# Side-chain changes in a minibinder against ribose 5-phosphate isomerase B

The target was bacterial ribose 5-phosphate isomerase B.

Target sequence: MDKDKRIIIGSDHAAFELKEKIKDLLVGLDYEVEDAGTYSTTSVNYADFGKKVAKAVSDGTFDRGILLCGTGIGMSMQANRFKGVRAALCSDIFSVRMSRQHNDANILVMGGRVIGDILAFELVREWLDTPFEGGRHLDRILSLDEVG

Starting binder sequence: VSDFDNYDEFSDDISNIRDELRRLILEVIKSHPDFPKLELYRSLQRVRRRLSRKYFRALKEAKNAGQDLSSARPELMAKFIAEFKEEVKKMLKQ

Predicted starting complex, target first:
């Protein structure tokens, strides 16, 4: 149905290596990956890459994004400031499924200090494979879009 | 180098067409309650994303061709909004 296999990804320095591994996973799944930074392990302000990812999803140039940082908490709050962004901070399979099934999450946020690589890979796979259910959940999302 | 670097230059333009098309999507959904809502929403979002990208590319092409962007912006905006409305009409006839 949706055949847009383009994802924008970003991380801070603390999650740089996890981001590079997730890029490899996505390329292996035939996704085209845009890397918004960071580009090294050097410490940087997470706001720059987070803003780039959130704005791209908000504006529709990308359907979906992935954000990685230490805990993910601040990043998810920042991303949700952008119109149309539904960023979900997830650390387990159940929250990933609910972020998709009930909330149509379009940005997956993960804390690299909270979860390890293997779990992160499974969360990405599940997030990509889990469809939005619609129904009353769509009604709620459309109501939230009006508050804008 | 990626399209993202060029994105900052036209970021307000892209936000403006996004907002217009999001508003139209809400109107279409409200005015067609008999259509399958999830499928309509997803189809309209696909069209919005495609046309937003086309608008961005058209702005880049106009700049590279030396066109006056102050006149090109509103003309291209109106063109792609009209294209959205036409695609919606075709979609709803089916």
């Amino acid at each position: 149905m949706d055949k847009d296999k383009r994802i924008i990804i970003g991380s801070d320095h603390a999650a740089f290596e996890l981001k590079e591994k997730i890029k490899d996973l996505l390329v292996g799944l035939d996704y085209e990956v845009e890397d918004a930074g960071t580009y090294s392990t050097t410490s940087v302000n997470y706001a720059d890459f987070g803003k780039k990812v959130a704005k791209a999803v908000s504006d529709g140039t990308f359907d979906r994004g992935i954000l990685l940082c230490g805990t993910g908490i601040g990043m998810s709050m920042q991303a949700n400031r952008f119109k149309g962004v539904r960023a979900a901070l997830c650390s387990d399979i159940f929250s990933v499924r609910m972020s998709r099934q009930h909330n149509d999450a379009n940005i997956l946020v993960m804390g690299g200090r909270v979860i390890g690589d293997i779990l992160a890979f499974e969360l990405v796979r599940e997030w990509l494979d889990t469809p939005f259910e619609g129904g009353r959940h769509l009604d709620r999302i459309l109501s939230l879009d009006e508050v804008g | 180098v990626s399209d993202f670097d060029n994105y900052d230059e036209f970021s307000d333009d892209i936000s403006n067409i996004r907002d217009e098309l999001r508003r139209l999507i809400l109107e279409v959904i409200k005015s067609h309650p008999d259509f399958p809502k999830l499928e309509l929403y997803r189809s309209l979002q696909r069209v919005r994303r495609r046309l937003s990208r086309k608008y961005f590319r058209a702005l880049k092409e106009a700049k590279n061709a030396g066109q006056d962007l102050s006149s090109a912006r509103p003309e291209l905006m109106a063109k792609f909004i009209a294209e959205f409305k036409e695609e919606v009409k075709k979609m709803l006839k089916q």

Every structure and binding effect described here was predicted by computation, not measured.

## Mutant 1: R46K

The change R46K was computed to be about neutral, and the starting design remained the parent sequence. In helix 2 of the binder, Arg46 had only grazed the target's Met1 and Asp2, and lysine brushed its Asp4 just as lightly. Exchanging positive side chains at such a peripheral site probably mattered little.

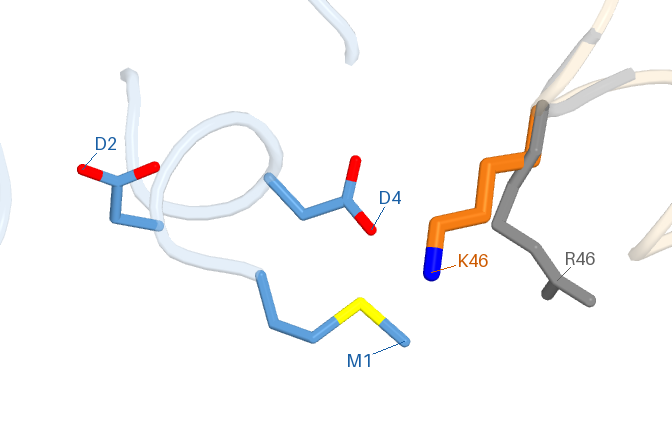
R46K near target Met1, Asp2 and Asp4, with the old side chain in gray, the new one in orange and target residues in blue. The close-ups each come from a single predicted structure, whose polar contacts are dashed; the description keeps to bonds found in a majority of the models.

## Mutant 2: I14L and S15F

Together, I14L and S15F in helix 1 were computed to be unfavorable and were dropped. Binder Ile14 had rested against target Asp59, while Ser15 had hydrogen-bonded to the target's Lys55 and Asp59. The mutant could not be placed reliably on the target. A phenyl ring cannot replace serine's hydrogen bonds, but this pair did not reveal which change was responsible.

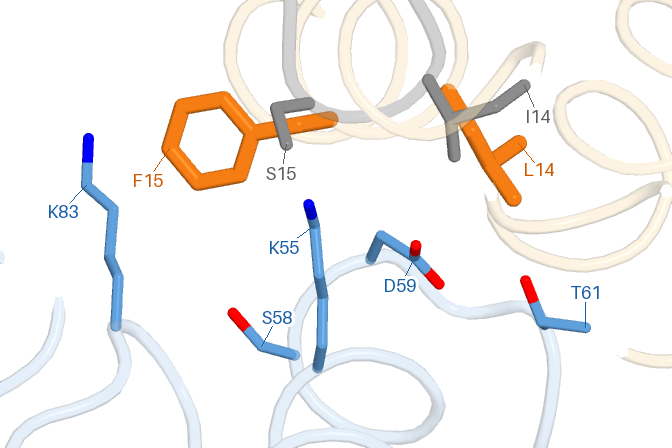
S15F and I14L with target Lys55, Ser58, Asp59, Thr61 and Lys83.

## Mutant 3: D3E

D3E was computed to be favorable and entered the parent sequence. Asp3, in the binder's N-terminal loop, had made no lasting contact, whereas glutamate formed a salt bridge with target Arg6. The extra methylene presumably brought the same charge within reach. Elsewhere, binder Arg22 gained a hydrogen bond to the backbone of target Gly148, and binder Arg53 settled against target Thr61.

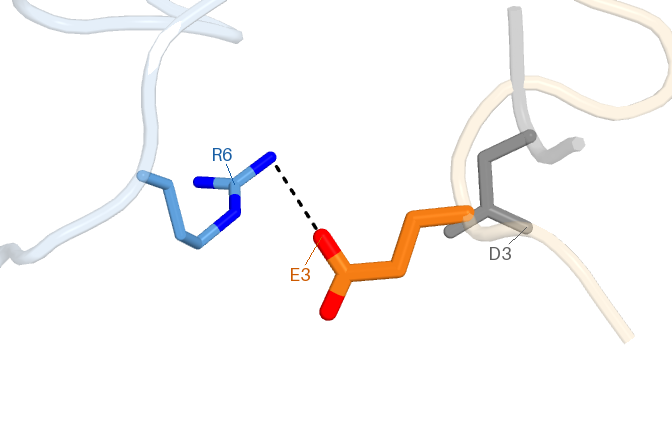
D3E beside target Arg6.

## Mutant 4: S11I and R48Q

The computed effect of S11I with R48Q was strongly unfavorable, and neither was kept. Binder Ser11, in helix 1, had hydrogen-bonded to target Lys55, and Arg48, in helix 2, to the backbone of target Asp59. No dependable complex emerged for the mutant. Removing the hydroxyl, shortening the arginine, or both may have broken these polar links.

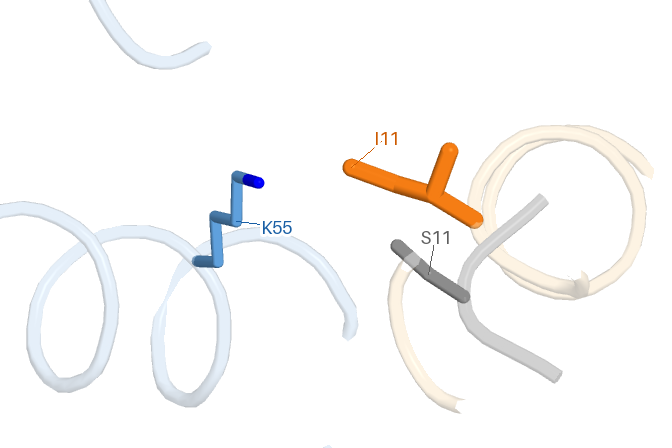
S11I beside target Lys55.

## Mutant 5: E3L and L26F

Combining E3L with L26F was computed to be unfavorable, so the parent sequence stood. Binder Leu3 lay against target Phe62 but gave up the salt bridge to Arg6. In helix 1, binder Leu26 had touched the target's Asp145 and Glu146, while phenylalanine reached only Glu146. Links from binder Arg22 to target Gly148 and from binder Arg53 to target Asp4 also disappeared. Given the benefit of D3E, losing the glutamate plausibly contributed.

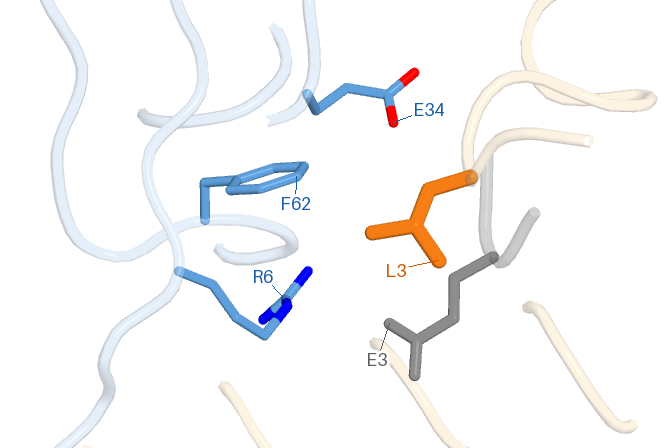
E3L with target Arg6, Glu34 and Phe62.

## Mutant 6: F4D and R49Y

F4D and R49Y were jointly computed to be highly unfavorable and were discarded. The binder's loop residue Phe4 had nestled among target Ile8, Glu34, Lys52, Ala56 and Phe62. Binder Arg49, in helix 2, had lain against target Gly60 and formed a salt bridge with Asp63. The mutant had no credible binding mode. Either placing a carboxylate in a partly nonpolar site or removing a complementary charge could explain this.

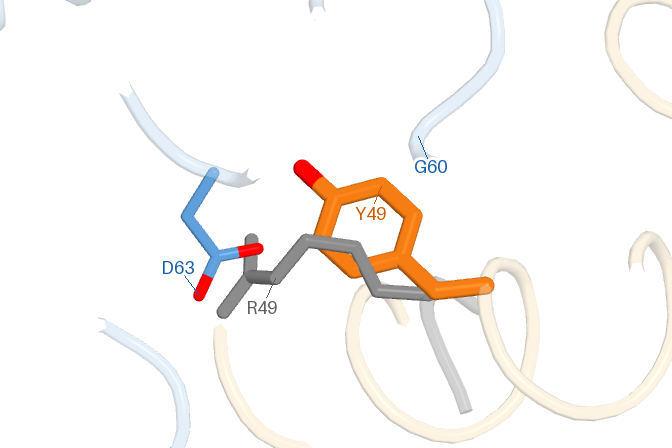
R49Y with target Gly60 and Asp63.

## Mutant 7: K30V and R49K

The pair K30V and R49K, computed to be strongly unfavorable, was also set aside. Binder Lys30, in helix 1, had no persistent partner in the parent sequence, whereas Arg49 engaged target Gly60 and Asp63. Although lysine preserved the charge at position 49, the mutant's placement was uncertain. Arginine's reach and broad guanidinium group may have been needed, though valine, a poor helix former, could also have done harm.

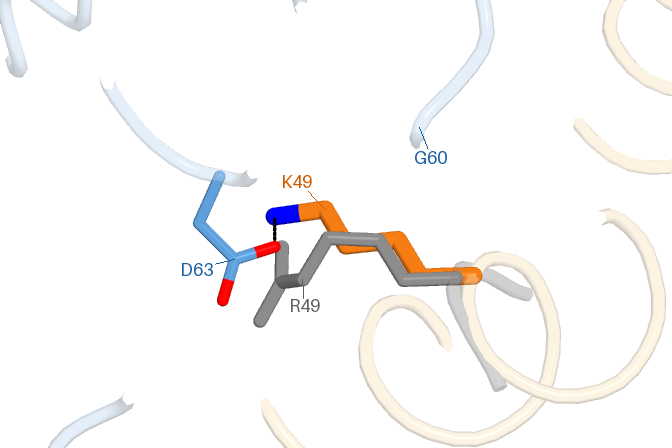
R49K with target Gly60 and Asp63.

## Mutant 8: F4M and Y41R

A strongly unfavorable effect was computed for F4M with Y41R, leaving the parent sequence unchanged. Binder Tyr41, in helix 2, had covered the target's Leu138 and Leu142, a nonpolar surface that would be expected to suit arginine poorly. Methionine kept binder position 4 hydrophobic but lacked the flat ring. With no trustworthy complex, the loss could not be assigned to either site.

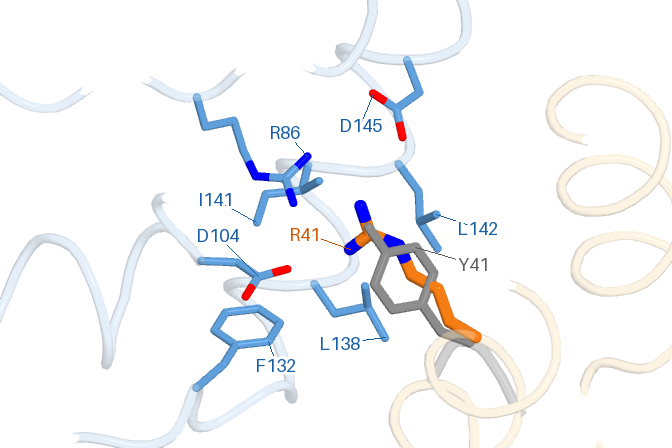
Y41R, with the mutant laid onto the parent sequence's pose, among target residues including Leu138, Ile141 and Leu142.

## Mutant 9: D19S and Y41Q

D19S with Y41Q was computed to be very unfavorable and was not retained. Binder Asp19, in helix 1, had formed a salt bridge with target Lys83, which serine could not reproduce. Glutamine offered less nonpolar surface than tyrosine to the target's Leu138 and Leu142. Either loss might account for the absence of a well-defined complex.

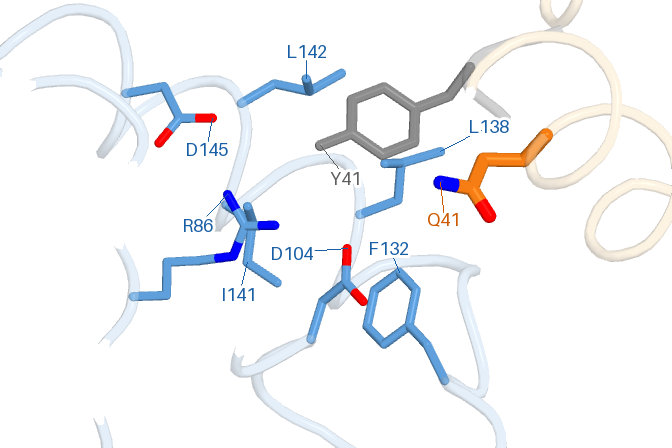
Y41Q among target residues including Phe132, Leu138 and Leu142.

## Mutant 10: I14K and R53W

When I14K accompanied R53W, the result was computed to be strongly unfavorable, and both were rejected. Binder Ile14 had contacted target Asp59. Binder Arg53, in helix 2, had paired with target Asp4 and touched Thr61, despite lying near the target's positive Arg6. The mutant found no convincing position. Any attraction of lysine to Asp59 was perhaps outweighed by lost packing, the missing salt bridge or tryptophan's bulk.

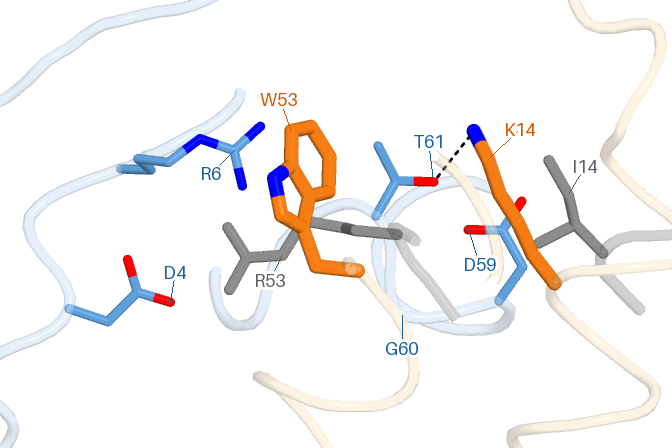
R53W and I14K with target Asp4, Arg6, Asp59, Gly60 and Thr61.

## Mutant 11: S15F

On its own, S15F was computed to be highly unfavorable and was not adopted. Binder Ser15 had hydrogen-bonded to target Lys55, and its replacement was enough to leave the complex unresolved. A large nonpolar ring probably fitted badly where a small hydroxyl had met a charged surface.

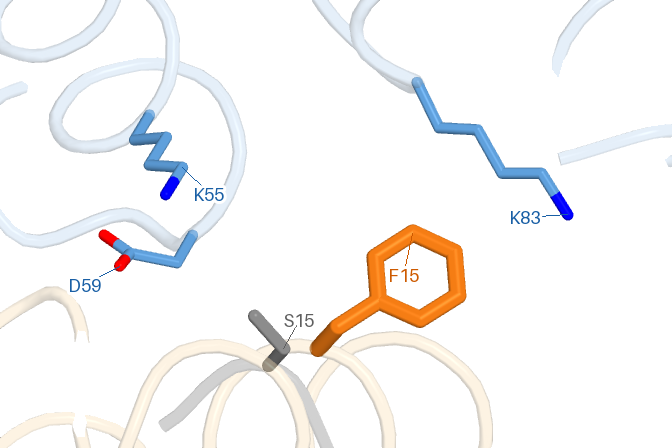
S15F with target Lys55, Asp59 and Lys83.

## Mutant 12: D19M and L26F

D19M and L26F together were computed to be strongly unfavorable, and the parent sequence was kept. Methionine removed the charge with which binder Asp19 had engaged target Lys83, and phenylalanine added bulk where binder Leu26 had met target Asp145 and Glu146. No reliable arrangement was obtained. L26F had allowed a defined complex in mutant 5, which cast suspicion on the loss of Asp19 without isolating it.

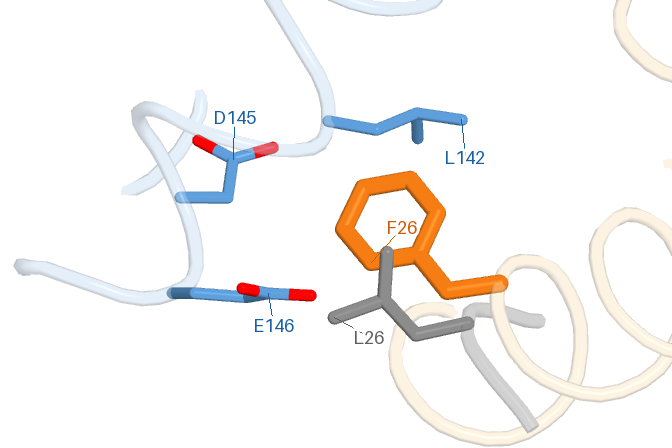
L26F with target Leu142, Asp145 and Glu146.

## Mutant 13: I14L and I29L

I14L and I29L together were computed to be strongly favorable, and both joined D3E in the parent sequence. These helix 1 residues kept their partners, binder Leu14 against target Asp59 and binder Leu29 against target Leu142. New contacts arose elsewhere: binder Tyr7 hydrogen-bonded to target Thr61, binder Arg49 formed a salt bridge with target Asp4, and binder Arg53 leaned on target Arg6. Leucine suits helices better than β-branched isoleucine and may have improved how the helix sat, but neither change could be credited alone.

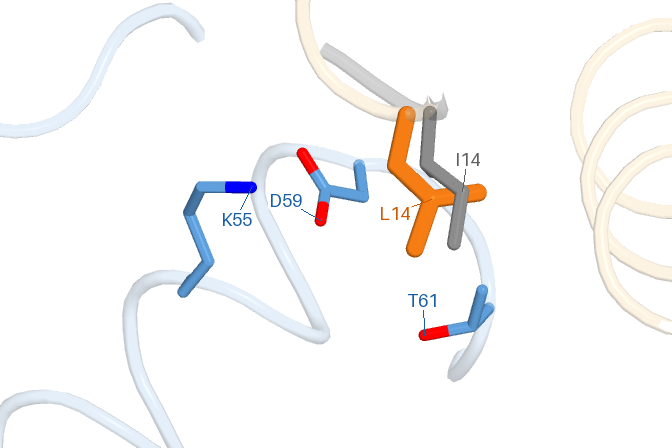
I14L with target Lys55, Asp59 and Thr61.

## Mutant 14: R18H and R42M

The outcome computed for R18H with R42M was very unfavorable, and neither was carried forward. Binder Arg18, in helix 1, had stretched across target Ser58, Asp59 and Lys83, forming a salt bridge with Asp59. Histidine still touched Asp59 and hydrogen-bonded to the target backbone, but lost that bridge. The bridge from binder Arg22 to target Asp145 also vanished, as did hydrogen bonds from binder Tyr7 and Ser11, despite some new packing. Binder position 42, in helix 2, had no stable contact in either form, making R18H the likelier cause.

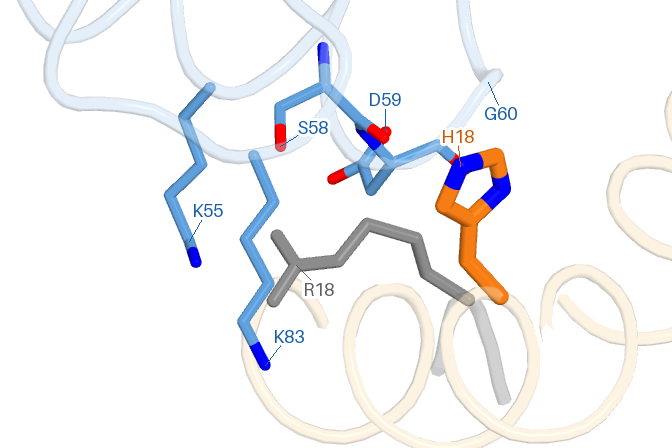
R18H with target Lys55, Ser58, Asp59, Gly60 and Lys83.

## Mutant 15: R42Q and R57L

R42Q with R57L, both in helix 2, was computed to be favorable, and this mutant became the parent sequence. Neither arginine had held a steady contact. Binder Gln42 merely skimmed target Phe132, Leu57 found no lasting partner, and binder Arg53 lost its contact with target Thr61. The contacts did not explain the gain.

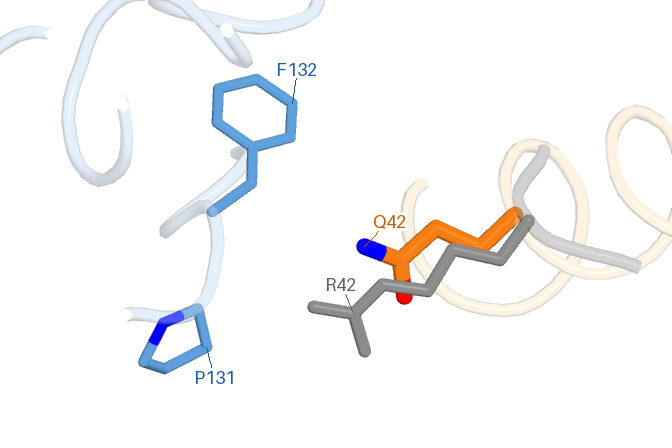
R42Q near target Pro131 and Phe132.

## Mutant 16: S15F

In the updated parent sequence, S15F was again computed to be strongly unfavorable and was discarded. Binder Ser15 had still hydrogen-bonded to target Lys55, and phenylalanine once more left no reliable complex. The intervening changes had apparently not made the site more tolerant of the ring.

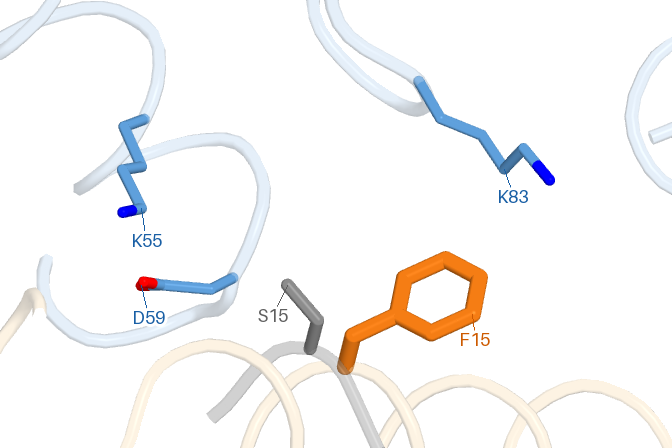
S15F beside target Lys55, Asp59 and Lys83.

## The resulting design

Mutant 15, carrying D3E, I14L, I29L, R42Q and R57L, was the best design overall. It was computed to be far more favorable than the start, with a confidently predicted interface.

Final binder sequence: VSEFDNYDEFSDDLSNIRDELRRLILEVLKSHPDFPKLELYQSLQRVRRRLSRKYFLALKEAKNAGQDLSSARPELMAKFIAEFKEEVKKMLKQ

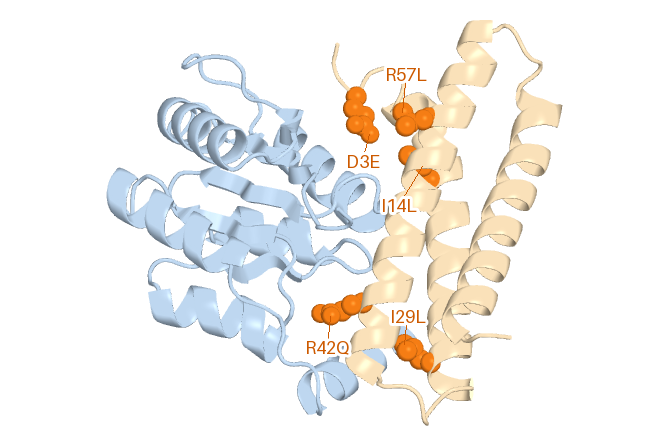
The whole final complex, with the target in pale blue, the binder in pale orange and side chains that differ from the start as orange spheres.

## What the predictions favored

Around the target's Lys55, Ser58, Asp59 and Lys83, the predictions favored polar binder residues: serines at 11 and 15, arginines at 18 and 48, and aspartate at 19. Further salt bridges came from binder Glu3, which reached target Arg6 where aspartate had not, from Arg49 facing target Asp4 and Asp63, and from Arg22 facing target Asp145.

For packing, they favored aromatic rings at binder position 4, against target Ile8 and Ala56, and at 41, against target Leu138 and Leu142, along with leucines at binder positions 14, 26 and 29. Binder Lys37 and Leu38 also covered target Leu138 but were never varied.

The clearest thing to avoid was phenylalanine at binder position 15. Paired changes argued, less conclusively, against removing the rings at 4 and 41, neutralizing Asp19, or replacing the binder's Arg18, Arg48, Arg49 or Arg53, even with lysine in the case of Arg49.